# Fitting a helical minibinder to cytochrome ubiquinol oxidase subunit II

A surface made of strands and loops and rich in methionine and aromatic rings poses two chemical problems. Its nonpolar side chains need partners of matching shape, while any backbone groups that a binder covers need hydrogen bonds to replace those they made with water. Here that surface belongs to cytochrome ubiquinol oxidase subunit II from an unclassified Bradyrhizobium, and the sequence may represent a single domain.

Target sequence: MAGTGQPLKIQVVSLDWKWLFIYPDQRIASVNTVTVPVGAPLQFELTSSSVMNAFFIPQLGSMIYTMNGMVTRLQLRADNEGAYRGLSTHFSGDGFPGMLFDVNVVSQLAFADWAKRGAASNQLLNIDSYAKLARQSVGDARTTYRLEDPLLFQAVATQHIPAAPGPSLDREAEVSPRSR

Starting binder: SEEETKRKIQRLAEQALNDAKYVKRLLDKELAEKTILQAVESLVEIVRGQQHPEAEELIKVFLEKIEKLLEED

A model of the two together, with the target as the first chain:
């Protein structure tokens, strides 16, 4: 369990205009919220579904870029319980200002309880539901999913699941050339 | 095309420099430096992954700008 010498693995996918957090060892995922136990070594692997983003948690001093087809890595530890704000610093279109996420640093017991509830969720994350998440949207609810396929992140990062089309401005430019 | 990829790399580097300036204003010096260097490492990895023949020269120019930024008080 995290915080006892084993790092907590979190796989991050930047979407349009939201954040997906996958916990492969706990078999859960969450949207626009990430929950971690205080004091645990955290190992992030990050990619993008489409366009480049910047994963940034100002109070933890951690900023890492995400790119489709590649994996970037970040290691950190949150030493104090609390609620922190995460954001993207890389402009990606009209929904960019709403690309926020909550960082909840909790006790190890609270993390274990949260993870157990997530693993029992009726909301499933698989290739089909991921494709729906990868469609652009703003203001998505903080949702927790049961992870059906622990290799989902690798499928995105290696482009076995193809890149999503990106923000609607890019898609509108392909369909309506006068928009650019 | 190699020219299109070069332009993308240049834009990424310019944005990353702006991000570093923002972080430097937002955080205390020690934390800002740690944060900026972490982001720089990820950008360098991304640029090298493009396998552009000018990637190392573009990285060198970018790193020189970052060093100057971090030396400013």
């Amino acid at each position: 369990m995290a915080g006892t010498g084993q790092p907590l693995k979190i796989q991050v996918v930047s979407l349009d205009w939201k954040w997906l957090f996958i916990y492969p060892d706990q078999r859960i995922a969450s949207v626009n919220t990430v929950t971690v136990p205080v004091g645990a070594p955290l190992q992030f692997e990050l990619t993008s579904s489409s366009v480049m983003n910047a994963f940034f948690i100002p109070q933890l001093g951690s900023m890492i870029y995400t790119m489709n087809g590649m994996v970037t890595r970040l290691q950190l530890r949150a030493d104090n319980e609390g609620a922190y704000r995460g954001l993207s610093t890389h402009f990606s279109g009209d929904g960019f200002p709403g690309m926020l996420f909550d960082v909840n640093v909790v006790s190890q017991l609270a993390f274990a309880d949260w993870a157990k509830r997530g693993a029992a969720s009726n909301q499933l994350l698989n290739i089909d539901s991921y494709a729906k998440l990868a469609r652009q949207s703003v203001g998505d609810a903080r949702t927790t999913y049961r992870l059906e396929d622990p290799l989902l992140f690798q499928a995105v990062a290696t482009q076995h699941i193809p890149a999503a089309p990106g923000p609607s401005l890019d898609r509108e430019a392909e369909v309506s050339p006068r928009s650019r | 095309s190699e020219e299109e990829t070069k332009r993308k790399i240049q834009r990424l580097a310019e944005q990353a420099l702006n991000d570093a300036k923002y972080v430097k204003r937002l955080l205390d010096k020690e934390l800002a430096e740690k944060t900026i260097l972490q982001a720089v490492e990820s950008l360098v990895e991304i640029v090298r992954g493009q396998q552009h023949p000018e990637a190392e020269e573009l990285i060198k120019v970018f790193l020189e700008k970052i060093e100057k930024l971090l030396e400013e008080d």

The binder has 73 residues and meets the target with its first two helices and the loop between them. All structures and binding effects described here are computed predictions, not measurements. Each variant is compared with its parent, the best design so far.

## Helix 2 and the target strand

The first variant carries S42V. Binder Ser42 rests against target Ile64 and Thr72 and hydrogen-bonds to the backbone of target Tyr65. Once S42V is in the sequence, predicted affinity is far lower. The complex cannot be modelled with confidence, so there are no new contacts to read. Valine removes the hydroxyl and adds a branch, and either could disturb a close fit against the backbone.

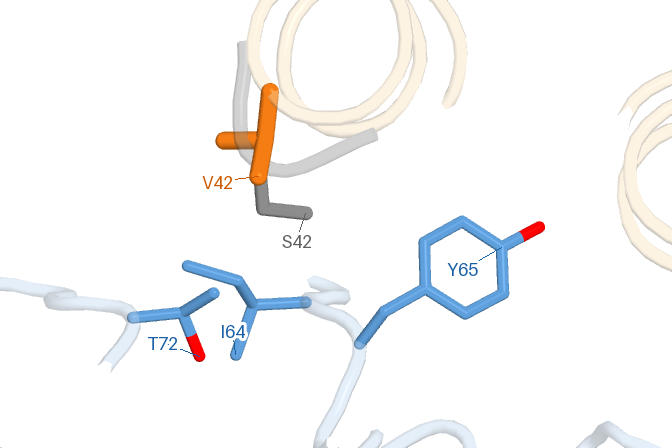
S42V beside target Ile64, Tyr65 and Thr72, with the old side chain gray, the new one orange and target residues blue. In every panel, a dashed line is a polar contact in that particular model; the text goes by what most predictions agree on, which may be fewer bonds.

S42T replaces the same serine, with its bond to the target backbone, by another hydroxyl-bearing residue. Relative to the parent, computed affinity decreases sharply. Again no reliable binding arrangement emerges. A hydroxyl alone is apparently insufficient, perhaps because threonine's extra methyl crowds the site or misdirects the bond. Ser42 stays.

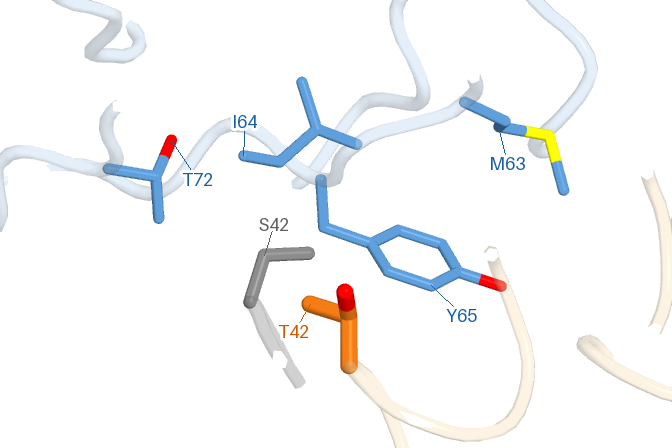
S42T with target Met63, Ile64, Tyr65 and Thr72.

## The end of helix 2

Q50E puts a negative charge on binder position 50, where glutamine only grazes target Met70. This variant is predicted to be a poorer binder than the parent. Glu50 makes no lasting contact, and binder Ile46 loses touch with target Thr72. A carboxylate may be unwelcome beside a nonpolar methionine, and the change is dropped.

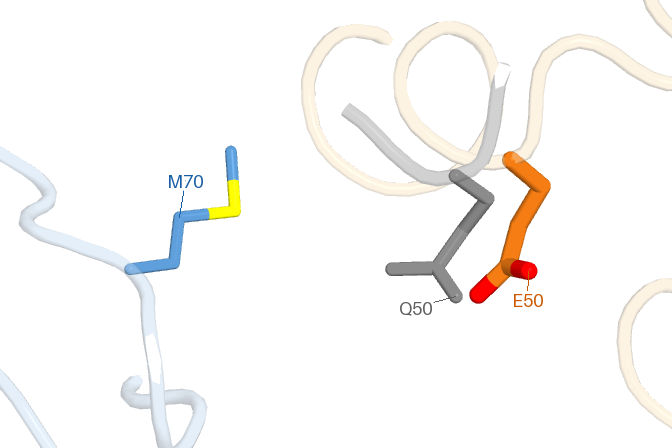
Q50E near target Met70.

G49A alters the neighboring binder glycine, which also just brushes target Met70. With G49A in place, modelled affinity is higher. The new methyl group packs against Met70. Alanine also favors a helix more than glycine does, so both contact and helix stability may contribute. This variant becomes the parent.

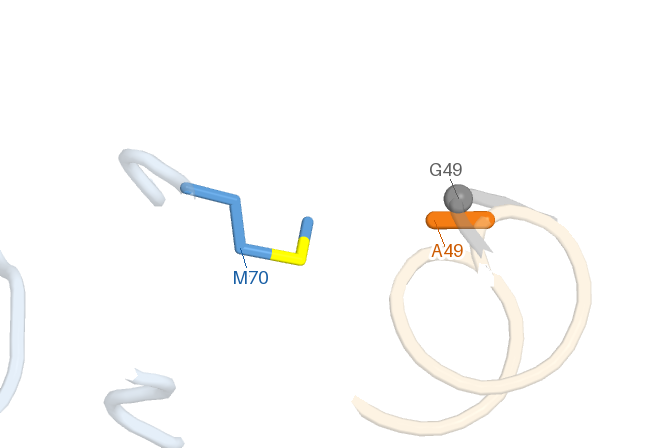
G49A near target Met70.

## Helices 3 and 1

V61G removes a side chain from the binder's third helix, where Val61 has no consistent contact with the target. Predicted affinity following the change is roughly maintained. Gly61 makes no such contact either, which probably explains the indifference. Since glycine tends to weaken helices, this result says little about the binder's own stability. The parent keeps valine.

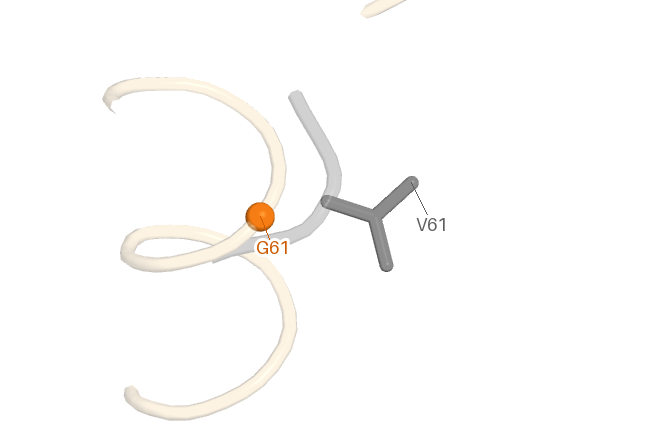
V61G, with no target residue near enough to draw.

Y22F takes the hydroxyl off binder Tyr22, which lies against target Thr89. The variant is expected to bind about on par with the parent. Phe22 rests on target Phe56 instead, so one contact appears to be traded for another of similar worth. Tyr22 is retained.

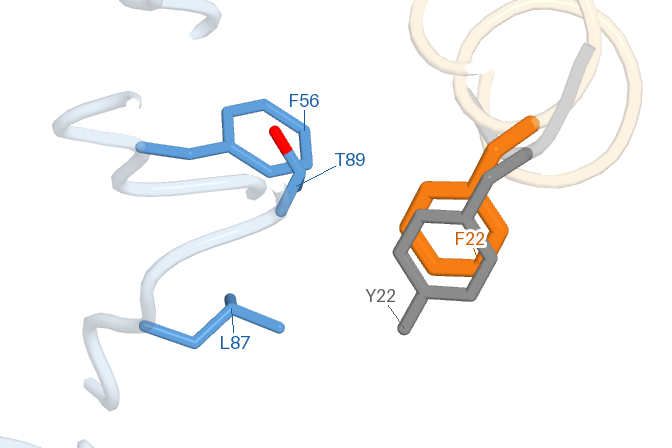
Y22F with target Phe56, Leu87 and Thr89.

## The binding face of helix 2

I46K replaces a binder isoleucine that nestles among target Tyr65, Met67 and Met70. Once lysine is in the sequence, predicted affinity is much lower. The model finds no trustworthy placement for the binder. A likely cause is the cost of stripping water from a charged amine among nonpolar side chains, along with the loss of isoleucine's packing. The change is discarded.

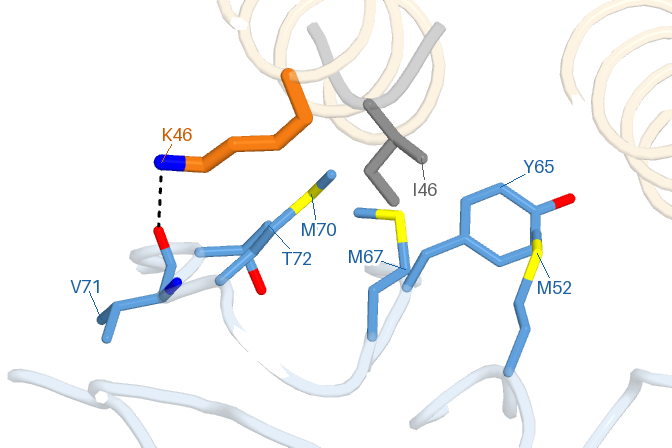
I46K among target Met52, Tyr65, Met67, Met70, Val71 and Thr72.

S42Y returns to binder Ser42, which in this parent touches target Ile64 and still bonds to the Tyr65 backbone. Computed affinity decreases steeply against the parent. The docking of this variant is too uncertain to interpret. Tyrosine carries its hydroxyl at the far end of a large ring, probably too distant to make serine's bond and too bulky for the space. Serine remains.

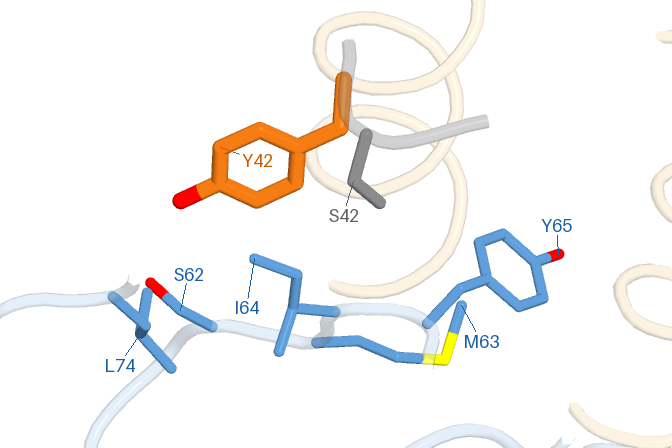
S42Y with target Ser62, Met63, Ile64, Tyr65 and Leu74.

Q38V shortens binder Gln38, which here hydrogen-bonds to the backbone of target Met63 and leans on Ile64. The prediction is a poorer binder than the parent. Val38 makes only glancing contact with target Met63 and Leu74. It seems to lack both the reach and the amide needed along this strand, so glutamine is kept.

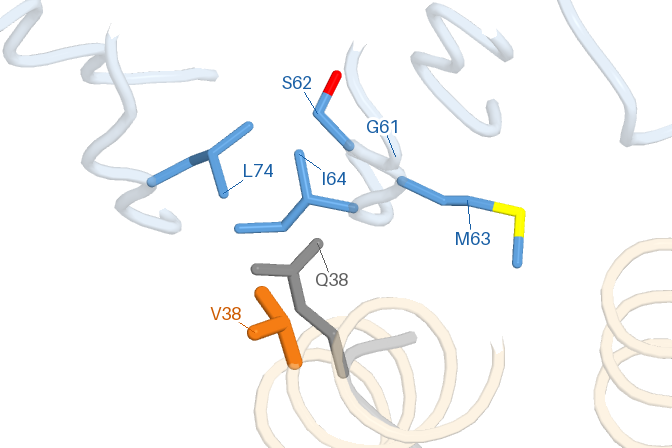
Q38V with target Gly61, Ser62, Met63, Ile64 and Leu74.

A49L enlarges the binder alanine that sits against target Met70. With leucine in the sequence, expected affinity is far lower. Leu49 holds no steady contact with the target. Binder Asp19 gains a contact with target His90, but binder Leu26 loses both Phe56 and Pro58 on the target. Such distant effects suggest that the larger side chain disturbs how the binder is seated. Ala49 stays.

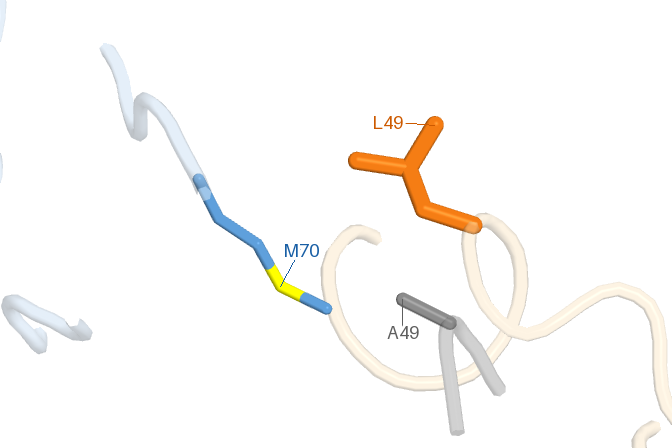
A49L near target Met70.

S42A trims the hydroxyl from binder Ser42, the residue touching target Ile64 and bonded to the Tyr65 backbone. Modelled affinity decreases greatly relative to the parent, and no dependable complex is obtained. Alanine is smaller than serine, so crowding cannot explain every loss at this position. Together, the four substitutions suggest a need for a hydroxyl on a small, unbranched side chain. The parent is unchanged.

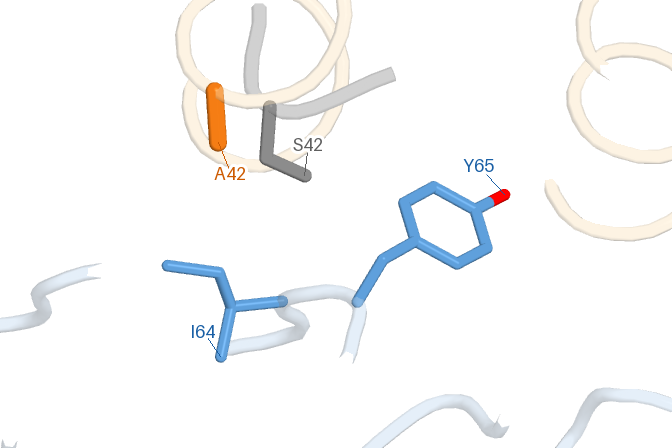
S42A with target Ile64 and Tyr65.

## The connecting loop and the middle of helix 2

D28P changes the loop between the binder's first two helices, where Asp28 has no regular partner on the target. This variant is predicted to be a better binder than the parent. Pro28 has no such partner either, although binder Asp19 gains a hydrogen bond to target Thr89. Direct contacts at position 28 do not explain the gain, but proline restricts the backbone and may help hold the helices in a suitable arrangement. D28P is carried forward.

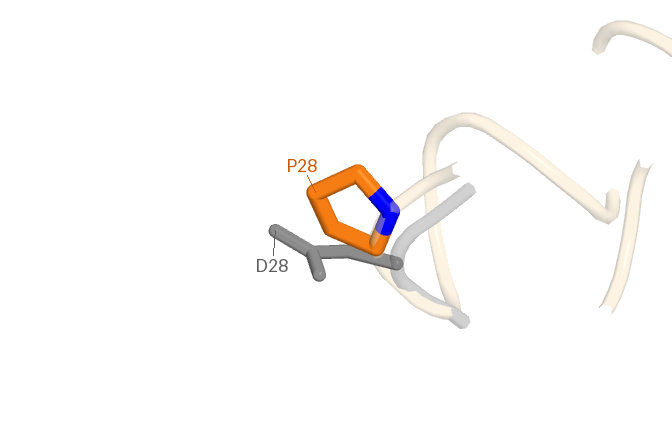
D28P, with no target residue within drawing range.

A39S adds a hydroxyl to binder Ala39, which packs against target Met63 and Tyr65 and forms a backbone-to-backbone hydrogen bond with Met63. Once A39S is present, computed affinity is far lower. Ser39 preserves both interactions with Met63 but loses the contact with Tyr65. The hydroxyl probably suits this snug, nonpolar spot poorly, and alanine is retained.

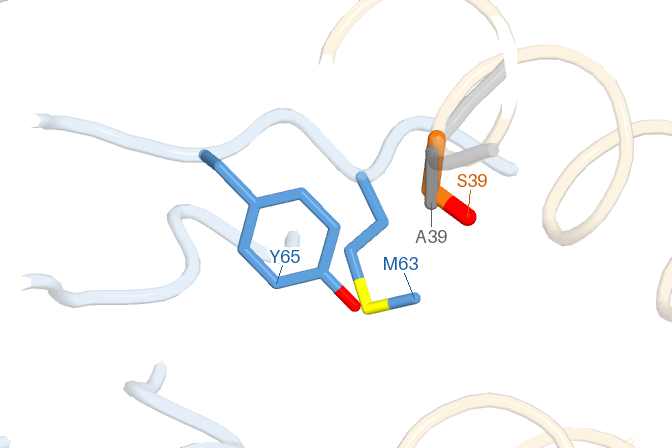
A39S with target Met63 and Tyr65.

## Beside the target's loop methionines

L12W places a large aromatic ring in the binder's first helix, where Leu12 touches target Met52. Predicted affinity increases over that of the parent. Trp12 reaches both Met52 and Met67. Binder Ile46 also gains contact with target Met52, and binder Asp19 packs against target Thr89. Flexible methionine side chains mold well around aromatic faces, so the broad indole plausibly covers this patch more fully. The variant becomes the parent.

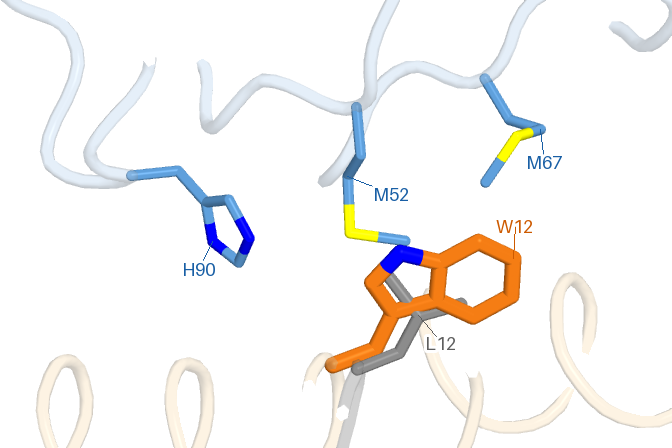
L12W with target Met52, Met67 and His90.

A49L is now tested alongside Pro28 and Trp12, again replacing the binder alanine that touches target Met70. The variant is predicted to be a far poorer binder than its parent. This time Leu49 does pack against Met70, and binder Gln38 gains a hydrogen bond to the target's Met63 backbone, so the contacts do not account for the loss. Two similar results in different parents nevertheless suggest that leucine is too large here. Ala49 is kept.

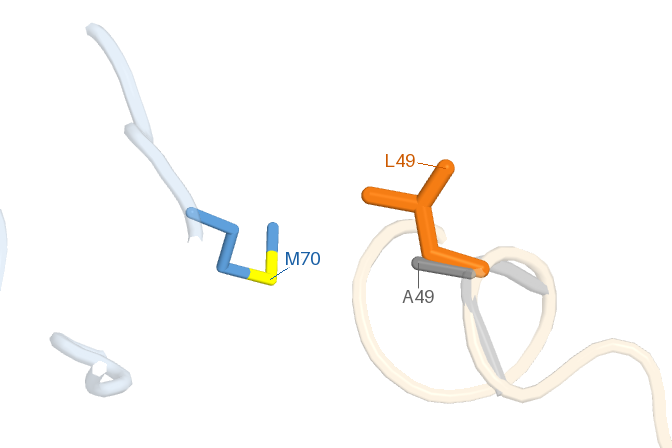
A49L with target Met70.

## What this target asks of a binder

The best design combines L12W, D28P and G49A. Its interface is modelled with confidence, and it is predicted to bind far better than the starting sequence.

Final binder: SEEETKRKIQRWAEQALNDAKYVKRLLPKELAEKTILQAVESLVEIVRAQQHPEAEELIKVFLEKIEKLLEED

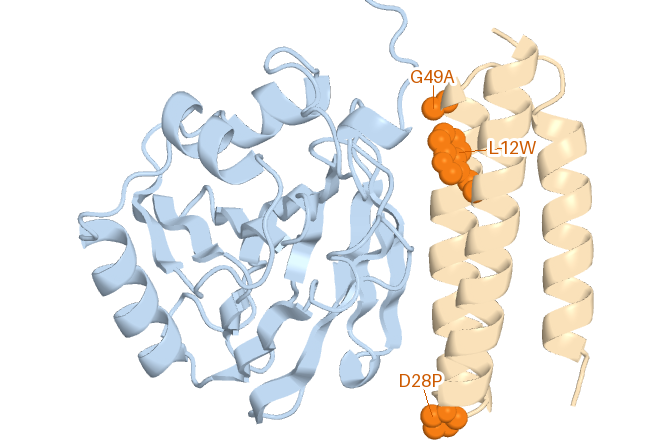
The final complex, with the target pale blue, the binder pale orange and the side chains that differ from the start as orange spheres.

The predictions favor small residues where helix 2 meets the target strand. Binder Ser42 supplies a hydroxyl to the backbone of target Tyr65, and Ala39 supplies a methyl against target Met63 and Tyr65. Binder Gln38 is preferred to valine, although its backbone bond appears only in some models.

Around the target's loop methionines, the predictions favor nonpolar groups of graded size: a broad Trp12 over Met52 and Met67, Ile46 between those methionines, Tyr65 and Met70, and a small Ala49 against Met70. Away from direct contact, they favor proline at binder position 28, while position 22 accepts either tyrosine or phenylalanine.

Other contacts persist but are not tested by substitution. Binder Val23, Leu26 and Leu27 cover the patch around target Phe56 and Pro58, while binder Gln15, Asp19 and Thr35 hydrogen-bond to target His90, Tyr65 and the Gly61 backbone, respectively.

On the binder, the predictions argue against replacing Ser42, adding a hydroxyl at position 39, introducing lysine at 46 or glutamate at 50, and enlarging Ala49 to leucine.